A small protein that sets out to grip the endoribonuclease YbeY faces a mixed chemical problem. The site offers the edge of a beta strand, patches of greasy side chains and a scattering of acids and bases. Covering that surface means displacing water, so each polar group that gets buried needs a new partner.

Here a 93-residue minibinder takes on the job. Each design mutates the best binder so far, called the incumbent, and is compared with it. All structures and binding outcomes here are computed predictions, not measurements.

The target sequence: MTLKVICTEGVVIEEDLLNKFTEAFKLISKEEDLDDNASINIKIIKDKEMLNLNNHFRNKESSTNVLSFTNEDISKSITGNLGDIAINYDYILKESNEQNKTFDDHMIHMLIHGIYHILGFEHDNDKVANVMEKKEVTLLNKLNISNPYN

The starting binder: GKRKLTRAEIVDNPMEILLESDDEYGPKSSKPAKKISLKEYKKLVDEAKKDEDVAPLVRRATAKDGKSNEWLMVISRDDGKIVAVYEVDENAN

The two are predicted to dock like this:
């Protein structure tokens, strides 16, 4: 199981946070019974890059905190790549301040959120959102991160 | 380099392609994806699988609060550039 993390120019993520990312993916992999060769690519980017992606792929004129690209082609079974996640450093920094969360906790939450989207969980109605949120809270609790939905 | 990229190389880390492309169909371009029916989409995926000079890259893009969109991107094995982008129109037949 591999989480490949790359930062865009001008972004630095501390080793402790990267270790927690790896731990989070390992916990999800066990909970969801993922193949041992499963991998996800993470790119931590800035707001302008996210605006371009969200405009291009979702026809939105706004940025967002996380954008998941689920692998839907045959290569998933060949390479084990489940998909890719773009994480908006600037957006998460702003949100963490507004919500009185540490930057690291909010980053880990957005990573877990993005991974569950890649695994096929939805957040577009109350019933489906409740299932996904419960899974997220369970994983965050195992990482000593308080429930972000309270 | 100038060597032909493998399909595995293209699909293993597509974020560099998606972020760095200044191609006609890349994120920095104003050219919209071609919206097609599910039937035509499946046909184009199959055609791209058979074309030795390209790789199909199929992704479903999902934001935190948004609904997902499914995309076929046809990637040149010569240079990793996006040569076509199609979006499934869920309301088409």
């Amino acid at each position: 199981m591999t989480l490949k993390v790359i930062c865009t120019e001008g972004v630095v993520i501390e080793e402790d946070l990267l270790n927690k990312f790896t731990e989070a993916f390992k916990l999800i992999s066990k909970e969801e019974d993922l193949d041992d060769n499963a991998s996800i690519n993470i790119k931590i980017i800035k707001d302008k890059e996210m605006l371009n992606l969200n405009n291009h792929f979702r026809n939105k004129e706004s940025s967002t905190n996380v954008l998941s690209f689920t692998n839907e082609d045959i290569s998933k079974s060949i390479t084990g790549n489940l998909g890719d996640i773009a994480i908006n450093y600037d957006y998460i920094l702003k949100e963490s301040n507004e919500q009185n969360k540490t930057f690291d906790d909010h980053m880990i939450h957005m990573l877990i959120h993005g991974i569950y989207h890649i695994l096929g969980f939805e957040h577009d109605n109350d019933k489906v959102a409740n299932v996904m949120e419960k899974k997220e809270v369970t994983l965050l609790n195992k990482l000593n991160i308080s429930n972000p939905y309270n | 380099g100038k060597r032909k990229l493998t399909r595995a190389e293209i699909v293993d880390n597509p974020m560099e392609i998606l972020l760095e492309s200044d191609d006609e169909y890349g994120p920095k371009s104003s050219k919209p994806a071609k919206k097609i029916s599910l039937k035509e989409y499946k046909k184009l995926v199959d055609e791209a699988k058979k074309d030795e000079d390209v790789a199909p890259l199929v992704r479903r893009a999902t934001a935190k609060d948004g609904k997902s969109n499914e995309w076929l991107m046809v990637i040149s094995r010569d240079d990793g550039k996006i040569v076509a982008v199609y979006e499934v129109d869920e309301n088409a037949n």

## Design 1: R59->K

What would you expect R59->K to do to binding, if anything?

Result: Probably nothing; the prediction is about level with the start.

On the binder's second strand, R59 lies against target F69, hydrogen bonds to target N71 and forms salt bridges with target D73 and D84. Lysine keeps the F69 contact and the D84 bridge, which suggests that a long, positive side chain covers the essentials. The incumbent stays.

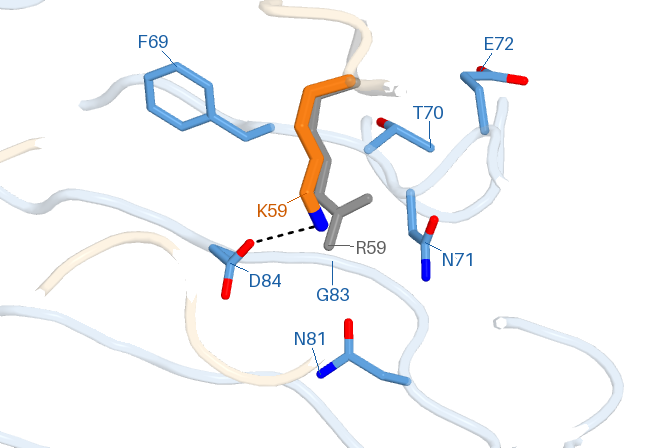
R59->K, with the old side chain in gray, the new one in orange, and target residues including F69, N71 and D84 in blue. Only one of the repeated predictions is pictured each time, with dashes for its possible hydrogen bonds; the text goes by what most predictions agree on, which may be fewer bonds.

## Design 2: K28->T

Is K28->T an improvement or a regression?

Result: Neither; predicted binding is on par.

This binder loop position only grazes target N52, whether it holds lysine or threonine, so there seems little to gain or lose. The mutation is not kept.

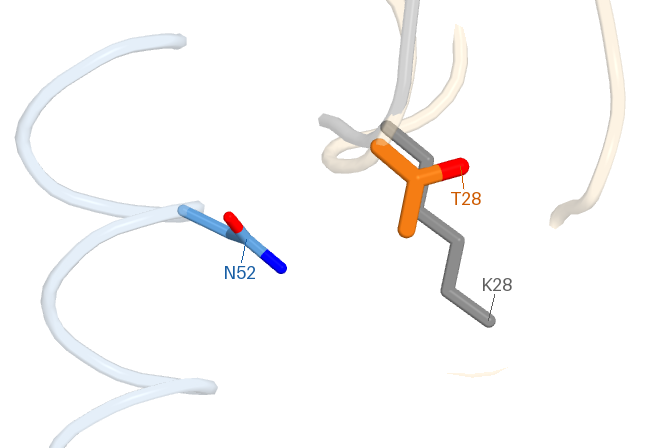
K28->T beside target N52.

## Design 3: K31->Y

Does binding rise after K31->Y?

Result: No, it is predicted to fall sharply.

The binder's K31 sits in a loop and just brushes target H56. With tyrosine there, the binder cannot be placed reliably on the target. The original contact is too slight to explain so large a loss.

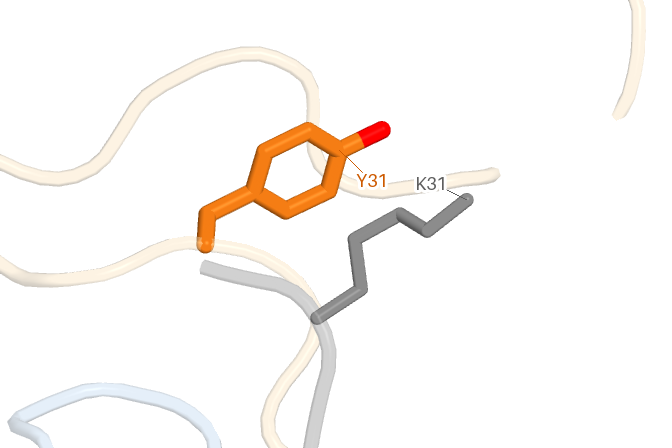
K31->Y, with no target residue near enough to be drawn.

## Design 4: R59->M and D65->F

Do R59->M and D65->F improve the fit at the interface?

Result: No, modelled binding gets much worse.

Methionine cannot reproduce the arginine's salt bridges to target D73 and D84, and phenylalanine adds a bulky ring to a binder loop that skims target H123. Either could be costly, but they arrive together and leave no trustworthy pose to inspect.

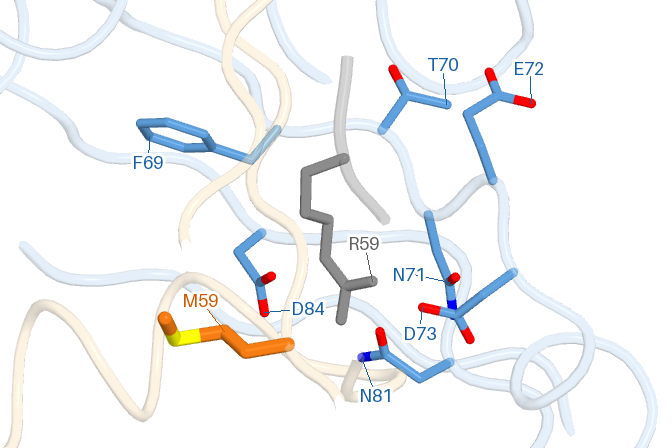
R59->M laid onto the earlier design's pose, near target F69, D73 and D84.

## Design 5: P27->H and R60->Y

Is the variant with P27->H and R60->Y an improvement over the incumbent?

Result: No, it is a predicted step backward.

The binder's loop residue P27 rests against target N52, L53 and H56. Its strand residue R60 pairs backbones with target T70 and forms a salt bridge with target E72. Tyrosine gives up that charge and histidine may loosen the loop, but the new pose is uncertain and the blame cannot be divided.

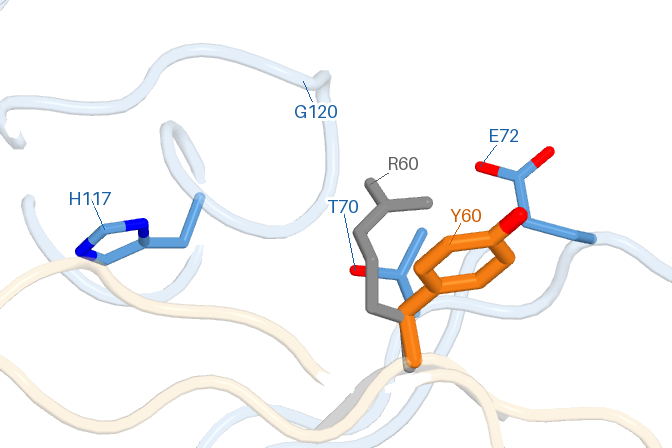
R60->Y with target T70, E72 and H117.

## Design 6: A63->M

What is A63->M likely to do to binding strength?

Result: Probably nothing, according to the prediction.

In the loop after the binder's second strand, alanine makes only glancing contacts. Methionine reaches target R58 and K60, and its backbone hydrogen bonds to target H117. Meanwhile binder P27 leaves target N52 and L53, perhaps cancelling the gain. Alanine stays.

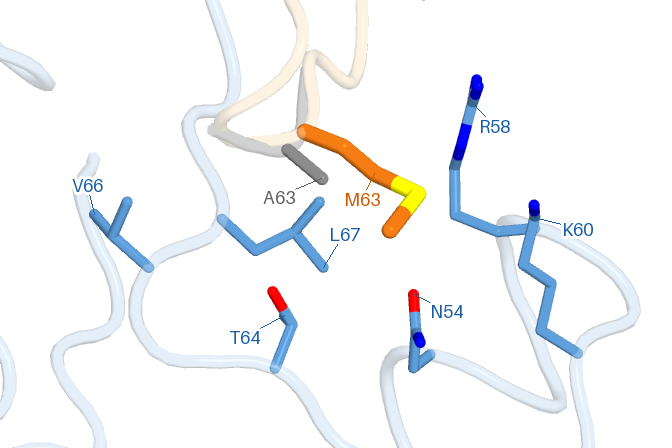
A63->M among target R58, K60, V66 and L67.

## Design 7: E70->K

For binding, is E70->K a gain or a loss?

Result: Neither; it is predicted to match the incumbent.

The binder's loop glutamate hardly meets target E72, whereas lysine lies against target F57 and hydrogen bonds to target N59. However, binder W71 stops packing against that same F57 ring. This looks like an exchange of contacts, and it is not carried forward.

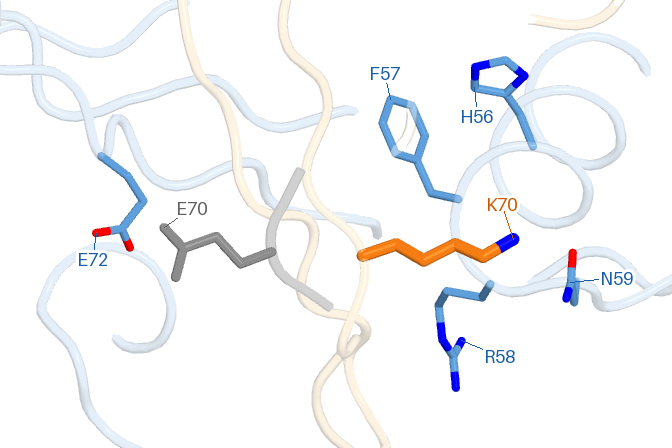
E70->K with target F57, N59 and E72.

## Design 8: P14->S and D23->E

Does binding go up after P14->S and D23->E?

Result: Yes, predicted binding rises by a large margin, and this becomes the incumbent.

In the binder's first helix, P14 leans on target D84 but has no hydrogen to donate to it. Serine's small hydroxyl side chain suits such polar surroundings, and S14 hydrogen bonds to target N41 and D84. Next door, binder M15 gains packing against target A86.

Binder position 23 has no steady target contact before or after. The contacts therefore point toward the serine, but neither mutation is tested alone, and both are carried forward.

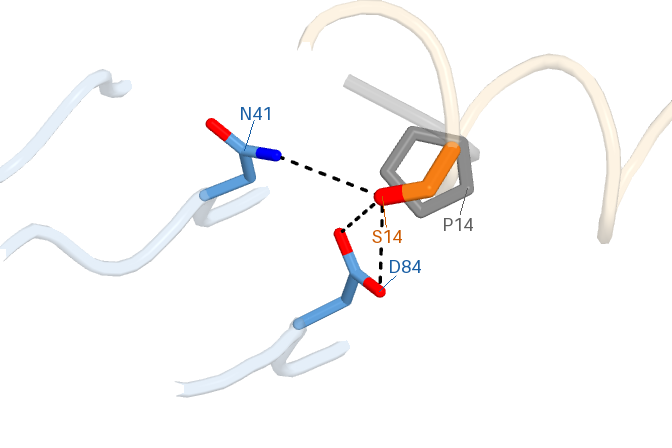
P14->S beside target N41 and D84.

## Design 9: V11->L

Does V11->L make the interface more complementary?

Result: Yes, computed binding improves, and the mutation joins the incumbent.

Valine, also in the binder's first helix, touches target N81. Leucine extends to target T79 as well, while its backbone hydrogen bonds to target N41. The extra reach plausibly outweighs losses elsewhere, including the salt bridge from binder D12 to target K4.

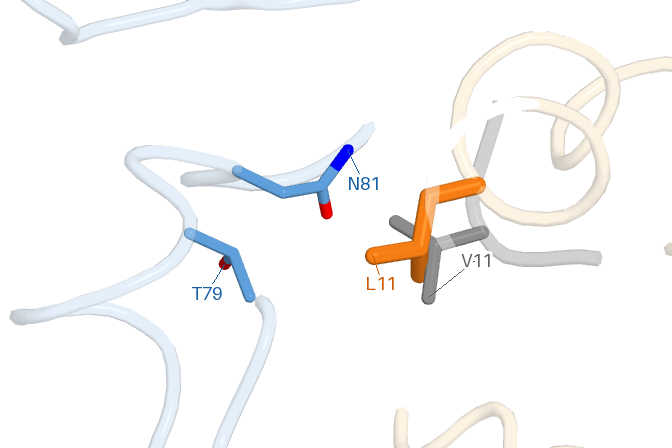
V11->L next to target T79 and N81.

## Design 10: M15->K

Does M15->K improve on the incumbent?

Result: No, it is a large step backward in predicted binding.

From the binder's first helix, methionine nestles against target K43, D84 and A86. Lysine barely reaches target N41 and D84, and the binder shifts position. The side chains are similar in length, but a positive charge is probably hard to bury beside the target's own K43.

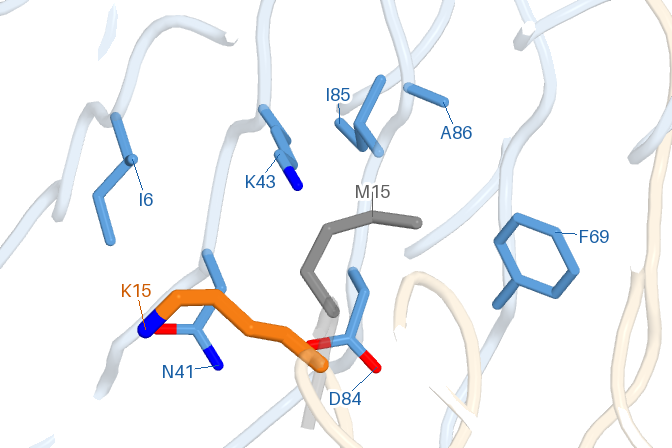
M15->K among target N41, K43, D84 and A86.

## Design 11: R59->K and D65->L

What would you expect from R59->K together with D65->L?

Result: Much weaker binding is predicted, with no dependable pose.

In the incumbent, binder D65 now forms a salt bridge with target R58, which leucine cannot make. R59->K was harmless in design 1, so suspicion falls on the leucine. That was a different background, though: binder R59 now hydrogen bonds to target N81 and may be harder to replace.

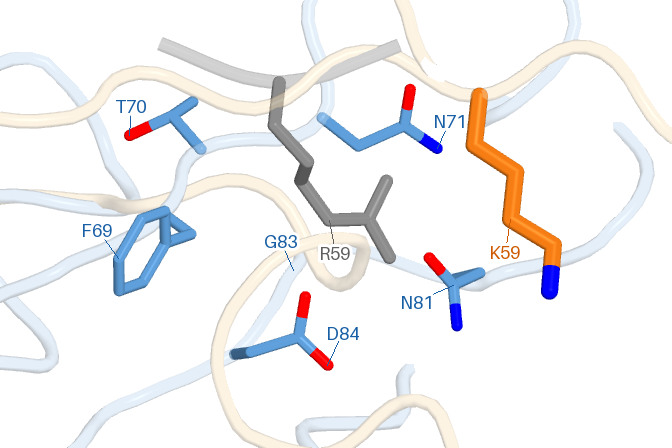
R59->K laid onto the earlier design's pose, near target F69, N81 and D84.

## Design 12: K64->L and G66->Q

Are K64->L and G66->Q together an advance or a regression?

Result: A large regression in modelled binding.

In this binder loop, K64 hydrogen bonds to target Y91, and the backbone of G66 to target R58. Leucine instead settles against target V66, H113 and H117, while glutamine bonds to R58. The whole binder moves, and its first helix loses contacts with target K4, H56 and D84. The new loop packing may come at the helix's expense.

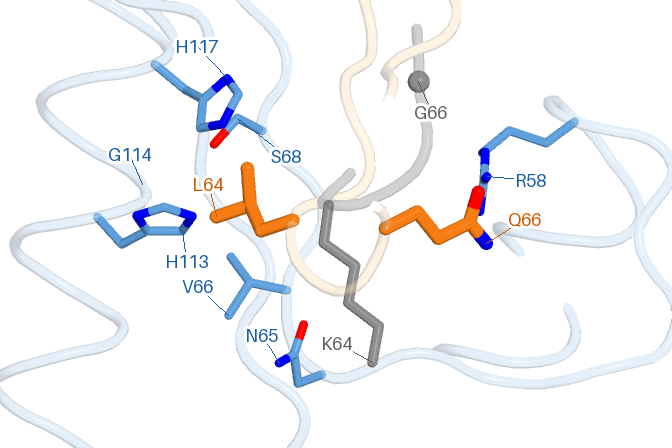
K64->L and G66->Q with target R58, V66, H113 and H117.

## Design 13: S14->E

Does binding strengthen after S14->E?

Result: No, it drops steeply in the prediction.

The binder loses serine's hydrogen bonds to target N41 and D84, and glutamate brings a negative charge close to that same aspartate. Repulsion on top of lost bonding is the likely cause.

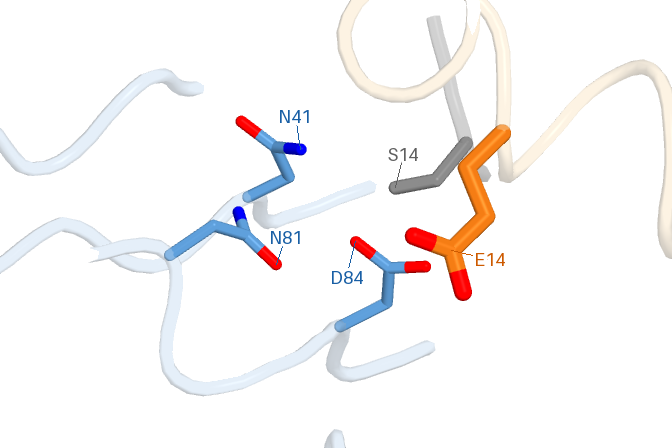
S14->E near target N41, N81 and D84.

## Design 14: L11->I

Does L11->I improve the fit with the target?

Result: No, predicted binding worsens.

Isoleucine still touches target N81 but loses the packing against target T79 and the backbone bond to target N41. Like the original valine, it branches right beside the backbone. Leucine branches farther out, which appears to suit this helical position better.

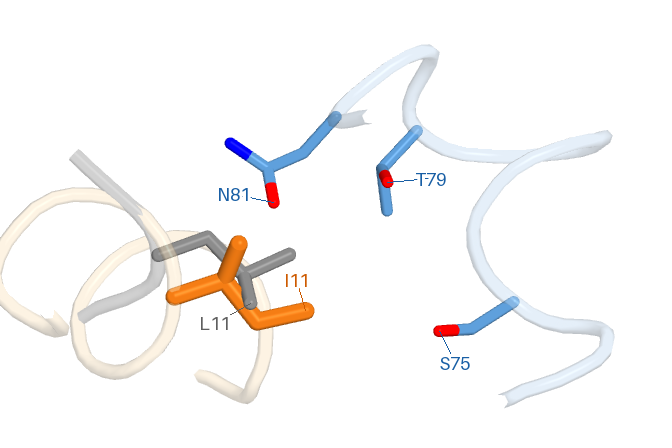
L11->I with target S75, T79 and N81.

## Design 15: P27->F

Is P27->F an improvement over the incumbent?

Result: No, computed binding is on par.

By now the binder's P27 only skirts target N55 and H56. Phenylalanine does rest against N55, but a ring on a polar side chain at the rim presumably earns little. Proline stays.

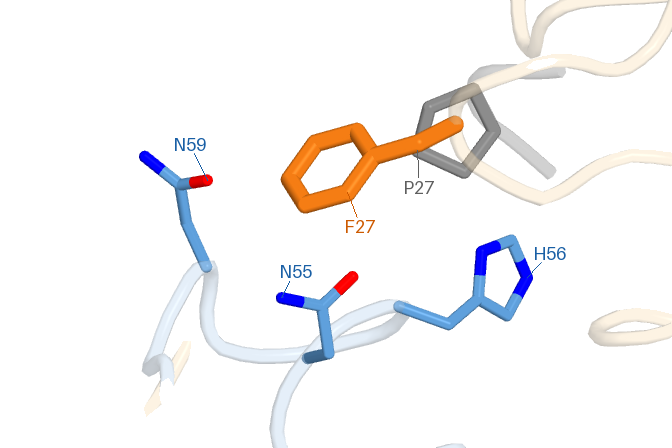
P27->F beside target N55, H56 and N59.

## Design 16: R59->Q and K64->Q

How would you expect R59->Q and K64->Q to affect binding?

Result: They are predicted to weaken it greatly.

Binder Q59 still touches target F69, but offers target D84 a neutral hydrogen bond in place of a salt bridge. Binder Q64 leaves target Y91 for N65 and V66. Losing the charge pair is a plausible cause, although design 12 also gave up the Y91 bond and fared badly, so neither mutation can be singled out.

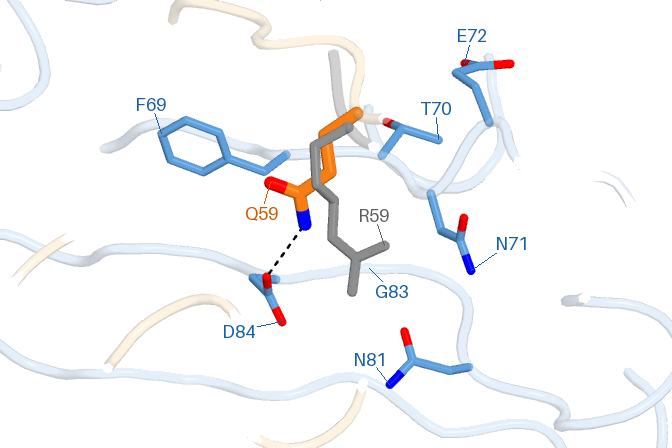
R59->Q with target F69, T70 and D84.

## Design 17: D22->A

In terms of binding, is D22->A a step forward or back?

Result: A predicted step forward, and it becomes the incumbent.

Toward the end of the binder's first helix, aspartate packs only against target H56. Alanine fits against target N52, L53 and H56, and binder D12 regains its salt bridge with target K4. A methyl group is easier to bury than a carboxylate, and alanine favors helices; both effects may help.

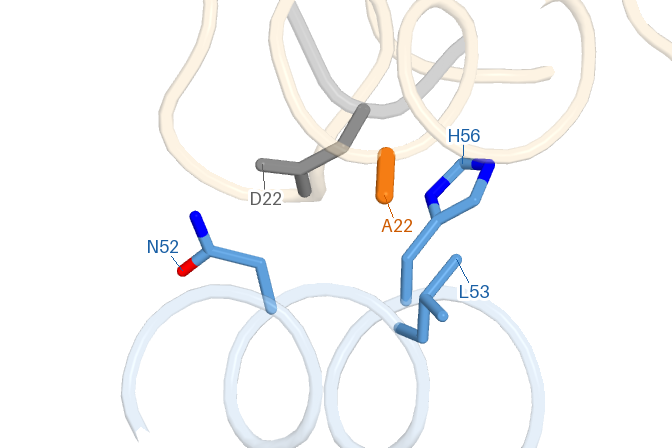
D22->A against target N52, L53 and H56.

## Design 18: D12->Y

Does binding increase after D12->Y?

Result: No, it is predicted to fall.

Tyrosine in the binder's first helix replaces the salt bridge to target K4 with packing and a backbone hydrogen bond. Its neighbor L11 also loses hold of target N41, T79 and N81. The ring seems to cost both a charge pair and the fit next door, so aspartate stays.

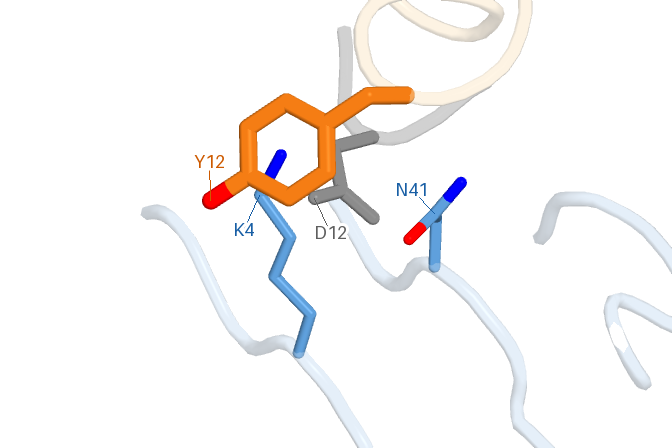
D12->Y beside target K4 and N41.

## What YbeY wants from a binder

The best overall is design 17, which carries V11->L, P14->S, D22->A and D23->E. It is predicted to bind far better than the start, and its interface is modelled with confidence.

Its sequence: GKRKLTRAEILDNSMEILLESAEEYGPKSSKPAKKISLKEYKKLVDEAKKDEDVAPLVRRATAKDGKSNEWLMVISRDDGKIVAVYEVDENAN

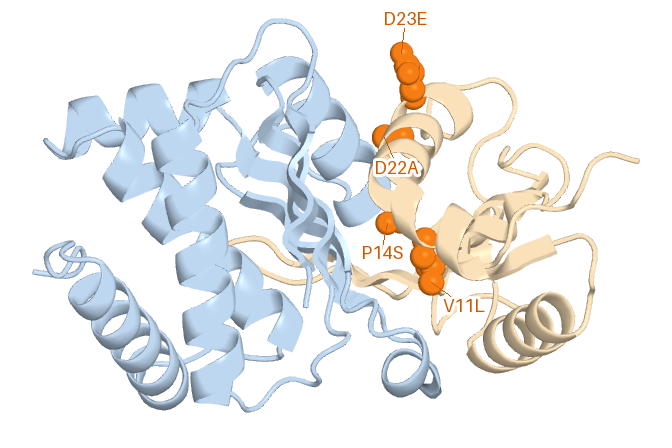
The final complex, with the target in pale blue, the binder in pale orange and the side chains that differ from the start as orange spheres.

The predictions favor a first helix that matches the target's chemistry position by position. On the binder, that means leucine at 11 to reach target T79 and N81, an acid at 12 for target K4, and a small hydrogen bond donor at 14 for target N41 and D84. They also favor uncharged methionine at 15, against target K43, L53 and A86, and little alanine at 22, beside target N52, L53 and H56.

The binder's second strand supplies another anchor, with R60 and T62 pairing their backbones with target T70 and S68. The predictions appear to favor a long, positive side chain at binder position 59, lying over target F69 and reaching D84. In the following loop, binder K64 and D65 meet target Y91 and R58, though the evidence for keeping them, and the charge at 59, comes from paired mutations.

On the binder, the predictions argue against an acid at 14, lysine at 15, branching beside the backbone at 11, and tyrosine at 12 or, for unclear reasons, 31. Extra contacts from positions 27, 63 and 70 bring no predicted gain, a reminder to judge each new contact alongside what happens across the rest of the interface.